# Reading mutations in a minibinder against a Caulobacter thioredoxin domain

The starting design is a 64-residue minibinder that meets its target, a thioredoxin domain-containing protein from Caulobacter, mainly through a loop and its second helix.

Target: MSGIQINRRTVFGLAALAGAGSARAQTGQVGLGSPSLVFGFSGRAAAAGRFADRHGHEKQLADFRGRVVLLNLWSSWCGPCRIEMPSLDRLAAAFAGELAVLPVSFDGRGWPAVDDFWGNRFANLTPYLAKDNALTESYGALGLPFSVLIDRTGREVARLPRAAEWDRGAYRSLIAKTVLTQR

Starting design: MKEEARIHIYPDTFNDPREYLRKLRERAKKRGIPLKIDSNGYAYLPESHKKEFKKIIREIMREQ

Computed backbone of the complex, before any changes:
């Protein structure tokens, strides 16, 4: 079987290598072993898909130009999505004012499904609900969670097609670097 | 002429991966899409059916 994600614990504090190293056998954490951030789409314009806040106010990624954006495609039924969400909340707190973390749900059941999970647990995040599949289609996402880091000018920096602890390690370092970039 | 697509279908996204795969096979069969799925979460199908197959995946995701 090829197409094995070259999975490492990329949160390991080592300078992030875009290499394909085989991590040995940590199958209980293989999905988190050393996932590589994907940089092959760097520079592409952010997708045009629409999503809405809880009040029905429609948004698109272009509305967030001027800030670094971490787009997080998720759903309440997705186990790994639920596990990483607290780290997204902590990341949002750490970079308040500089980073927009956008958790966009693809729950077909809508806000009731989101709210069953969300409650009042994430003080630093605003949840959004996707209006259709345009974002997952544009990014080619066929699983969740799927995250896209976007710079202040609306250009992709990196993608991550899996869960992460966003507030530490290489993931946090990438966010910090992107926030410090004047573009 | 007859090219094959290889697509990671992320079964671990779903709370019930077996039910997901069952739905996927059923809908592909109904549409006449020859589909093989390996144990590593990859689907193999003719390139000509690739877009339709991806739509099926997204439909199943929205129905959760």
């Amino acid at each position: 079987m090829s197409g094995i994600q070259i999975n490492r614990r990329t949160v390991f504090g080592l300078a992030a290598l875009a290499g394909a190293g085989s991590a040995r056998a940590q199958t209980g954490q293989v999905g988190l072993g050393s996932p590589s951030l994907v940089f092959g789409f760097s520079g592409r314009a952010a997708a045009a898909g629409r999503f809405a806040d809880r009040h029905g106010h429609e948004k698109q990624l272009a509305d967030f130009r001027g800030r670094v954006v971490l787009l997080n495609l998720w759903s309440s039924w997705c186990g790994p999505c639920r596990i990483e969400m607290p780290s997204l909340d902590r990341l949002a707190a750490a970079f308040a004012g500089e980073l927009a973390v956008l958790p966009v749900s693809f729950d077909g059941r809508g806000w009731p499904a989101v709210d069953d999970f969300w409650g009042n647990r994430f003080a630093n995040l605003t949840p959004y609900l996707a209006k259709d599949n345009a974002l997952t289609e544009s990014y080619g996402a066929l699983g969740l969670p799927f995250s896209v880091l976007i710079d202040r000018t609306g250009r992709e920096v990196a993608r991550l097609p899996r869960a992460a602890e966003w507030d530490r390690g290489a993931y946090r370092s990438l966010i910090a670097k992107t926030v410090l970039t004047q573009r | 002429m007859k090219e094959e697509a290889r697509i990671h279908i992320y079964p671990d996204t779903f709370n019930d991966p077996r039910e997901y795969l069952r739905k996927l096979r059923e809908r592909a069969k109904k549409r006449g899409i020859p589909l093989k799925i390996d144990s590593n979460g990859y689907a193999y199908l003719p390139e000509s059916h690739k877009k339709e197959f991806k739509k099926i995946i997204r439909e199943i995701m929205r129905e959760q």

In the binder's loop, Y10 rests against target L142 and G143, while T13, F14 and N15 gather around target W77. Along the helix, K54 and I57 meet target L142, R58 reaches target T136 and E137, M61 touches target W77 and L144, and R62 lies by target G108 and N133. The terminal Q64 also touches target W77.

All structures and outcomes here are computed predictions of the interface, not measurements. Each round mutates the template, the best design up to that point, and is compared with it. Mutations always refer to binder residues.

## Round 1

What does R62W do at the end of the second helix?

Result: The variant is expected to be a much stronger binder and becomes the template. R62 touched target N133 and formed a backbone hydrogen bond with target G108. W62 instead lies against target F106, G108, K131 and D132, and binder Y10 and T13 also gain contacts. The broad, rigid indole probably covers this patch better than a flexible arginine.

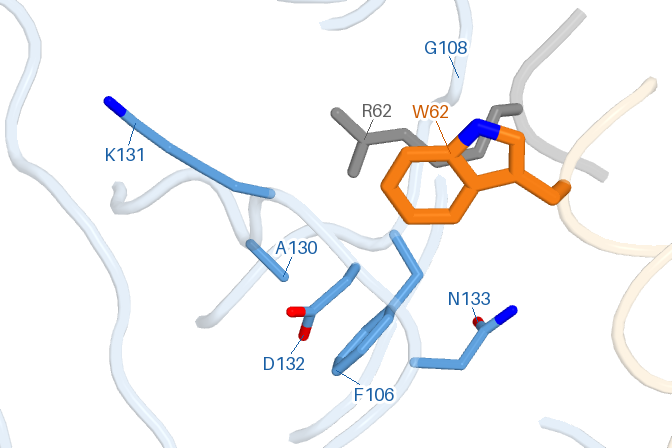
R62W near target F106, G108, K131, D132 and N133, with the old side chain gray, the new one orange and target residues blue. The close-ups each come from a single predicted structure, whose polar contacts are dashed; some don't hold up in repeat predictions, and the text doesn't count them.

## Round 2

How does D12G/T13S/W62R fare?

Result: It comes out behind in the prediction. The binder repositions, and R62 touches only target N133. S13 keeps the hydrogen bond to the target L144 backbone but, lacking threonine's methyl group, no longer meets target W77 or G143. Position 12 only grazes target P80 either way. The lost contacts at 13 or 62 could each contribute.

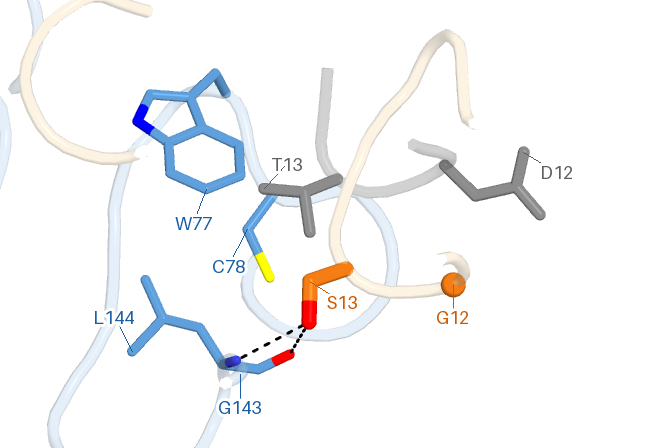
T13S and D12G with target W77, C78, G143 and L144.

## Round 3

What happens with F14S, in the binder's loop?

Result: A much weaker binder is expected, and no reliable complex emerges. F14 lay against target W77. A small polar serine cannot supply a ring's flat surface, which suggests that this contact helps seat the loop.

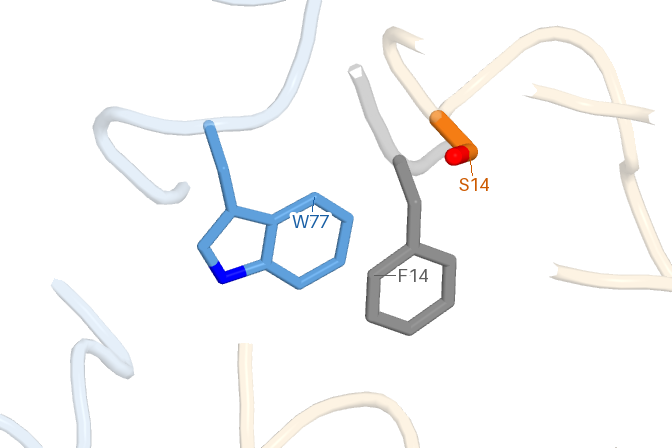
F14S beside target W77.

## Round 4

What is the effect of D12E/F14A/Q64E?

Result: The variant falls far behind in the prediction, with no dependable placement. Alanine removes the ring next to target W77, and E64 puts a charge where glutamine touched that same residue. Round 3 makes F14A a plausible cause, though it is not isolated here.

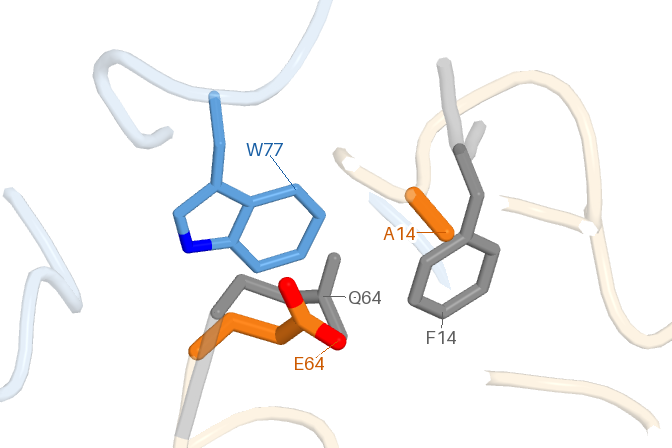
Q64E and F14A around target W77.

## Round 5

Where does R6V/N15D/K50E leave the design?

Result: It comes out ahead in the prediction and is the new template. As the binder resettles, position 15 trades a hydrogen bond to the target W77 backbone for a salt bridge with target R82. Positions 6 and 50 have no lasting target contact before or after. The charge pair is the most visible explanation, but the other mutations may contribute.

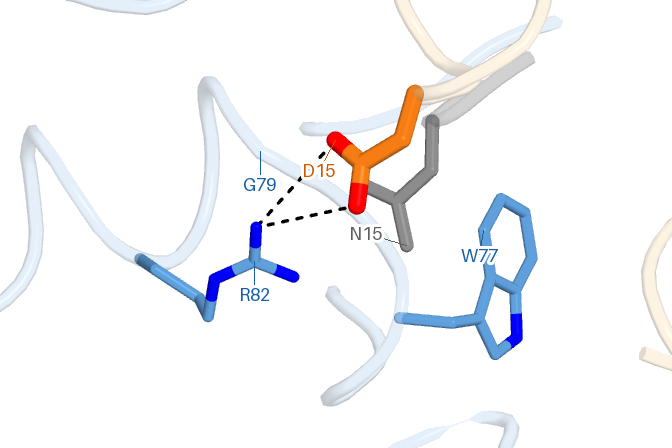
N15D with target W77, G79 and R82, the old binder laid onto the new pose.

## Round 6

How does the template respond to D15Y/R58L/M61P?

Result: This is expected to be a far weaker binder, and its position is uncertain. Tyrosine cannot keep the salt bridge to target R82, nor leucine the side-chain hydrogen bond to the target A141 backbone. Proline may distort the helix where M61 touched target W77, L142, G143 and L144. Their separate costs are unknown.

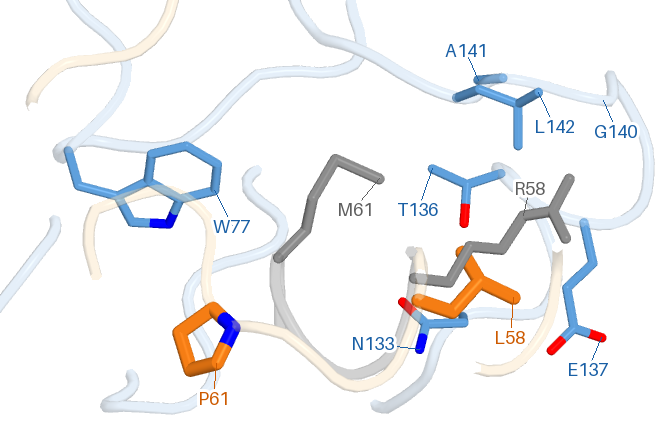
R58L and M61P near target W77, N133, T136, E137, A141 and L142, the variant laid onto the earlier design's pose.

## Round 7

What does T13Y change?

Result: The prediction puts it far behind. T13 nestled among target W77, C78 and L144 and hydrogen-bonded to the L144 backbone. Y13 instead meets target P80 and the G79 backbone. Binder D15 gains contact with target W77, but binder M61 loses target L144. The large ring probably does not fit the space threonine occupied.

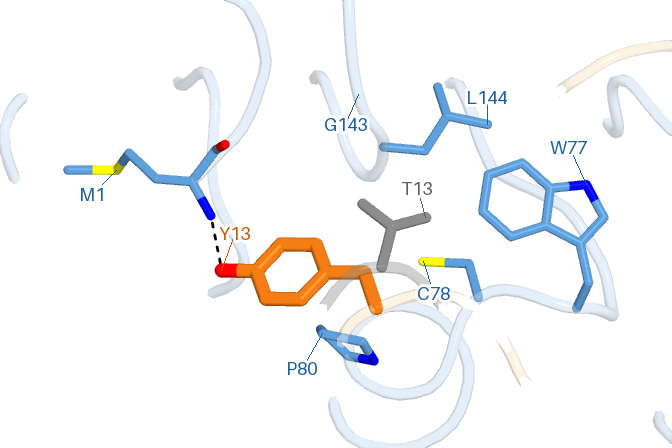
T13Y with target W77, C78, P80, G143 and L144.

## Round 8

What follows from T13V/W62Q/Q64Y?

Result: A much weaker binder is expected, with no trustworthy arrangement on the target. Valine has threonine's shape but no hydroxyl to offer the target L144 backbone. Glutamine removes the indole from the target F106 patch, and tyrosine adds bulk beside target W77. Any of these could matter.

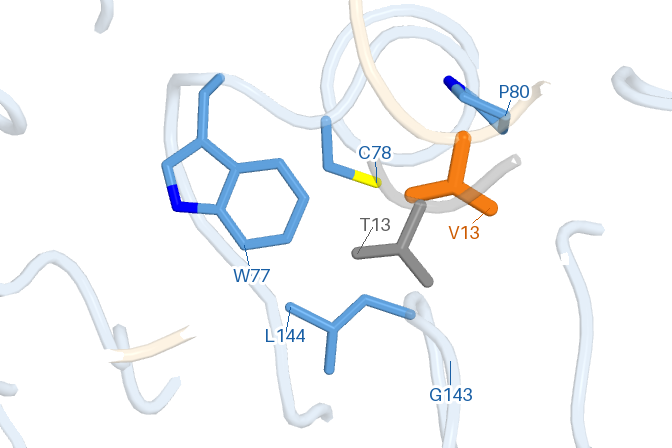
T13V with target W77, C78, P80, G143 and L144.

## Round 9

How does I7F/F14K/Y42F compare?

Result: It comes out far behind in the prediction. On the binder's strands, F7 gains contact with target I6 and L142, while F42 loses the tyrosine's contact with target V11. K14 still touches target W77, but the binder moves, pulling its Y10 off target L142 and G143 and its T13 off W77. A flexible lysine may hold the loop less well than a ring.

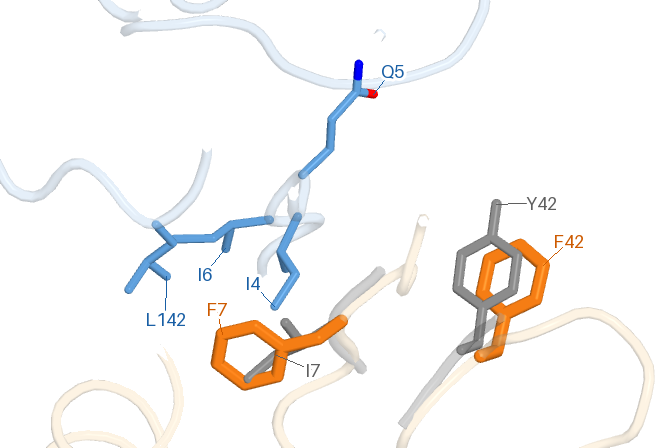
I7F and Y42F with target I4, Q5, I6 and L142, the old binder laid onto the new pose.

## Round 10

What does the prediction make of F14D/Y42K/Q64A?

Result: The variant lands far behind, without a settled binding position. Both F14 and Q64 touched target W77, and their shorter replacements offer it less surface. Y42K also replaces the ring that met target V11. Reduced cover of W77 is a reasonable inference.

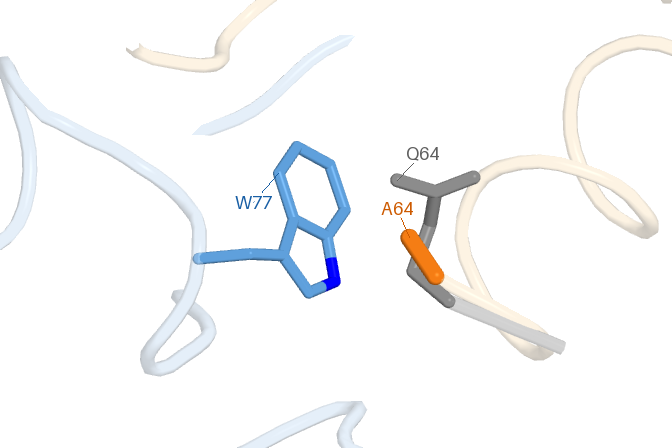
Q64A beside target W77.

## Round 11

What comes of H8N/I57F/M61F?

Result: It is expected to be a much weaker binder, and the complex cannot be placed reliably. H8 touched target V11, I57 met target L142, and M61 fitted between target W77 and L142 to L144. Two rigid rings may crowd a surface that suits aliphatic chains, although H8N could share the blame.

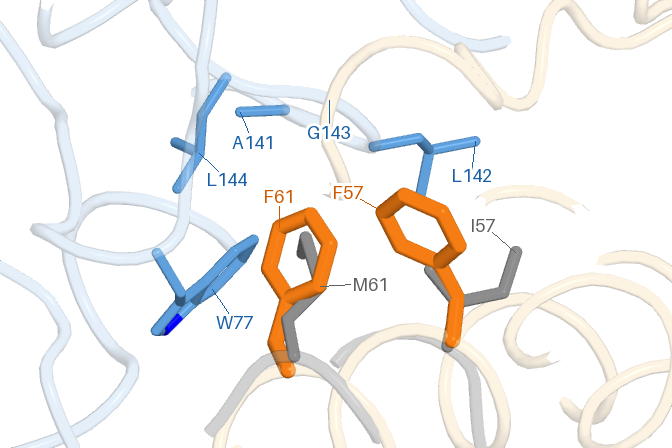
M61F and I57F with target W77, A141, L142, G143 and L144.

## Round 12

How does F14M/D15E/Y42M perform?

Result: This combination trails far behind in the prediction. M14 still meets target W77, but E15 loses the salt bridge with target R82 despite keeping the charge, and M42 leaves target V11. In the altered arrangement, binder T13 loses target W77 and its hydrogen bond to L144, and binder M61 loses target L144. Side-chain shape and length seem to matter in this loop.

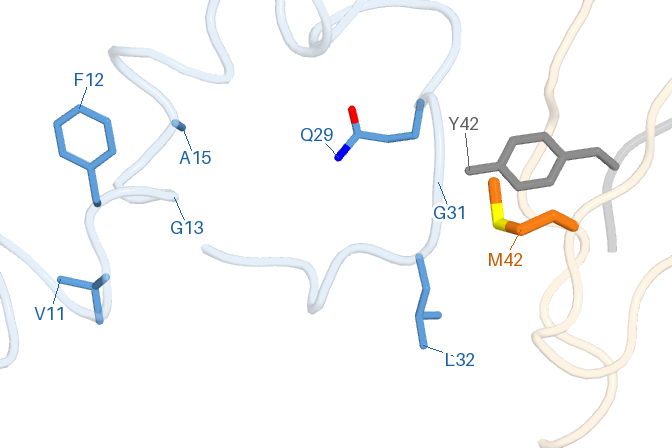
Y42M with target V11, F12, G13, A15, Q29, G31 and L32.

## Round 13

What happens with K2E/F14H/Y42D?

Result: The variant is expected to be a stronger binder and takes over as the template. H14 keeps an aromatic ring against target W77. Binder T13 gives up target W77 and its L144 hydrogen bond for target P80 and a backbone bond with G79, while binder D15 gains a backbone bond with target W77.

Neither E2 nor D42 holds a target contact, so touching target V11 from position 42 appears dispensable. No single mutation can be credited. A similar loop arrangement accompanied the loss in round 7, so those contacts alone do not explain the gain.

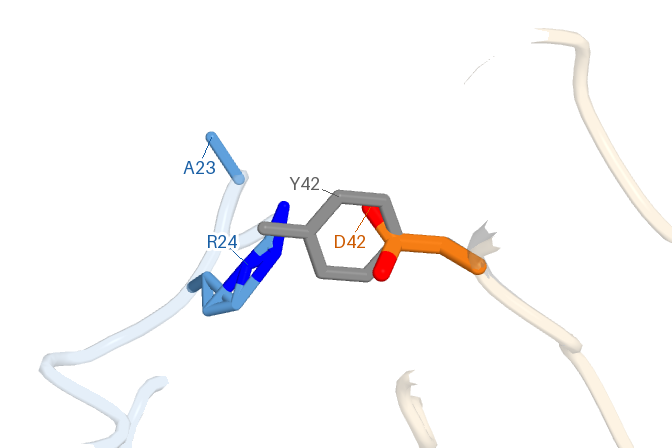
Y42D with target A23 and R24, the old binder laid onto the new pose.

## Round 14

What is the effect of Y10H?

Result: It comes out level in the prediction, and the template is retained. The smaller ring keeps target G143 but loses L142, and binder M61 slips off target L144. The contacts do not explain why these losses are tolerated.

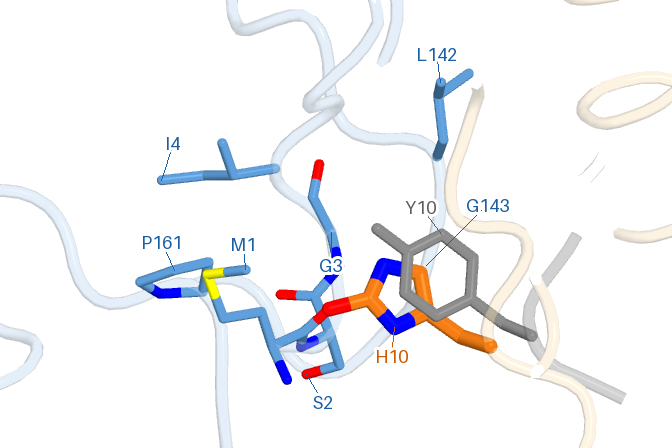
Y10H with target M1, S2, G3, I4, L142, G143 and P161.

## Round 15

How does Q64N, at the binder's C-terminus, fare?

Result: A weaker binder is expected. The shorter amide still touches target W77 and, as the binder adjusts, adds a backbone hydrogen bond to target R109. Glutamine's extra reach may help, but the contacts give no clear reason for the decline.

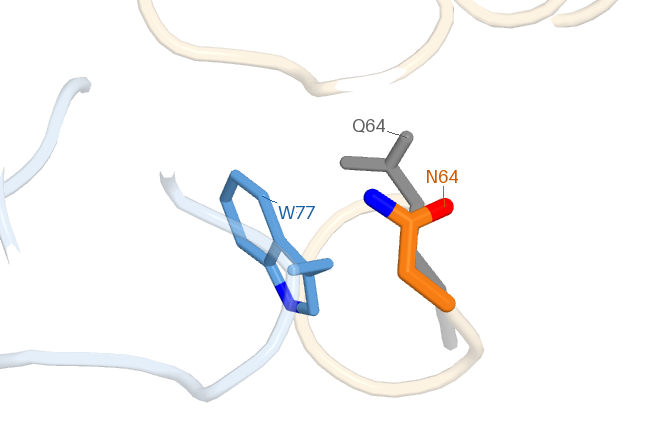
Q64N beside target W77.

## Round 16

What does Y10P/R58F/M61R do?

Result: It finishes far behind in the prediction. P10 abandons target L142 and G143. F58 gains target L142 but loses the hydrogen bond to A141, while R61 bonds to the target A141 and L142 backbones. Binder T13 and D15 lose their backbone bonds to target G79 and W77. The new helix contacts apparently cannot offset a displaced loop.

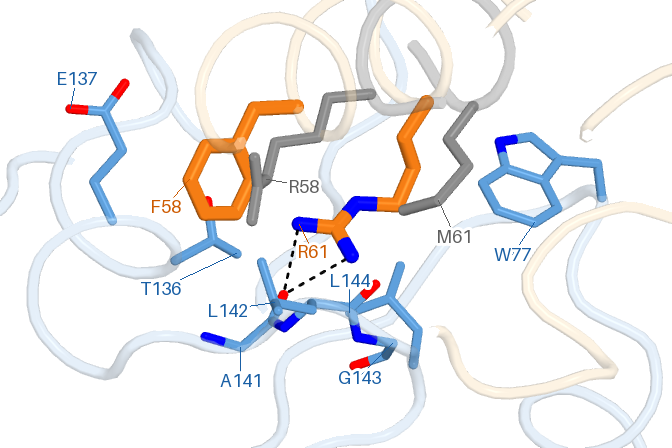
R58F and M61R with target W77, T136, E137, A141, L142, G143 and L144.

## Round 17

Where does V6H/I57A/R58Q stand?

Result: It is expected to be a far weaker binder. A57 only brushes target L142, which isoleucine covered. Q58 hydrogen-bonds to target N133, T136 and A141, and H6 stays clear of the target. Lost hydrophobic contact at 57 is a plausible cause, though it is not tested alone.

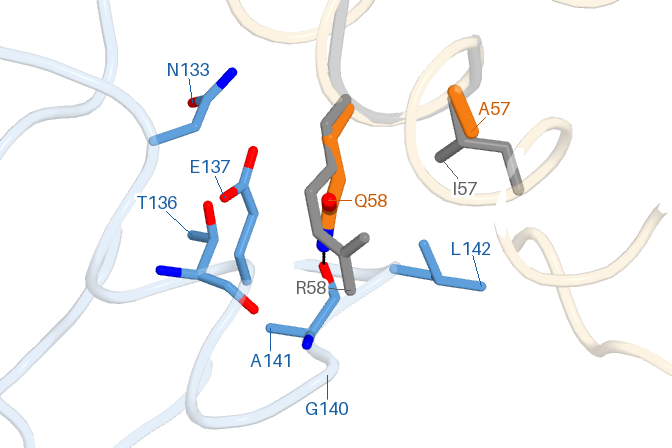
R58Q and I57A with target N133, T136, E137, G140, A141 and L142.

## Round 18

What is the outcome of R18N/R58L/W62R?

Result: The prediction shows about a tie, so the template stays. L58 trades the hydrogen bond to target A141 for contact with L142. R62 loses target F106, A130 and K131 but keeps G108 and D132 and gains N133. Position 18, in the first helix, remains off the interface. A gain at 58 might offset a loss at 62, or the revised loop may make tryptophan less important.

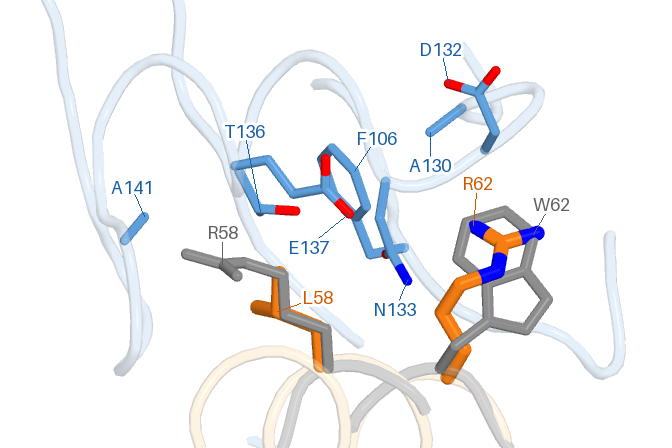
W62R and R58L with target F106, A130, D132, N133, T136, E137 and A141.

## The best design

The round 13 template, carrying K2E/R6V/F14H/N15D/Y42D/K50E/R62W, is the best overall. Its interface is confidently predicted, and it is expected to be a much stronger binder than the starting design.

Final design: MEEEAVIHIYPDTHDDPREYLRKLRERAKKRGIPLKIDSNGDAYLPESHEKEFKKIIREIMWEQ

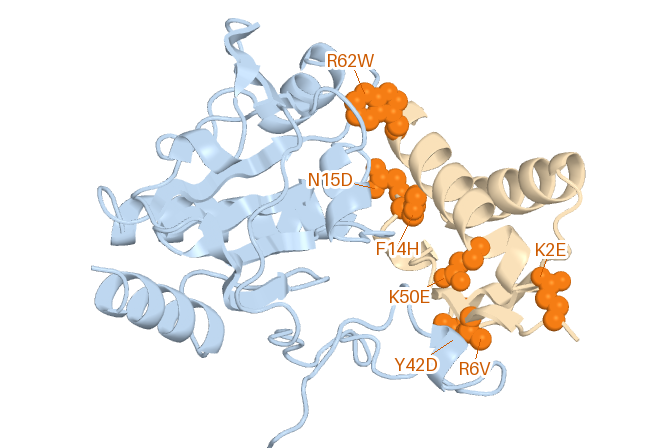
The final complex, with the target pale blue, the binder pale orange and side chains that differ from the start as orange spheres.

## What this target wants

The predictions favor a binder that surrounds target W77 and covers target L142 to L144. In the binder's loop, they favor a small threonine at 13, an aromatic phenylalanine or histidine at 14, and an aspartate at 15 within reach of target R82. Position 10 accepts tyrosine or histidine.

On the helix, they favor aliphatic I57 and M61, followed by glutamine rather than asparagine at the terminal position 64. Tryptophan at 62, against the target F106 patch, gives the clearest single gain, although arginine there ties in one combination with leucine replacing R58.

They disfavor bulk at 13 and the non-aromatic replacements tried at 14. On the less certain evidence of combined mutations, they also argue against proline at 10 or 61 and against shrinking I57 or crowding 57 and 61 with rings. An added hydrogen bond does not by itself signal stronger predicted binding.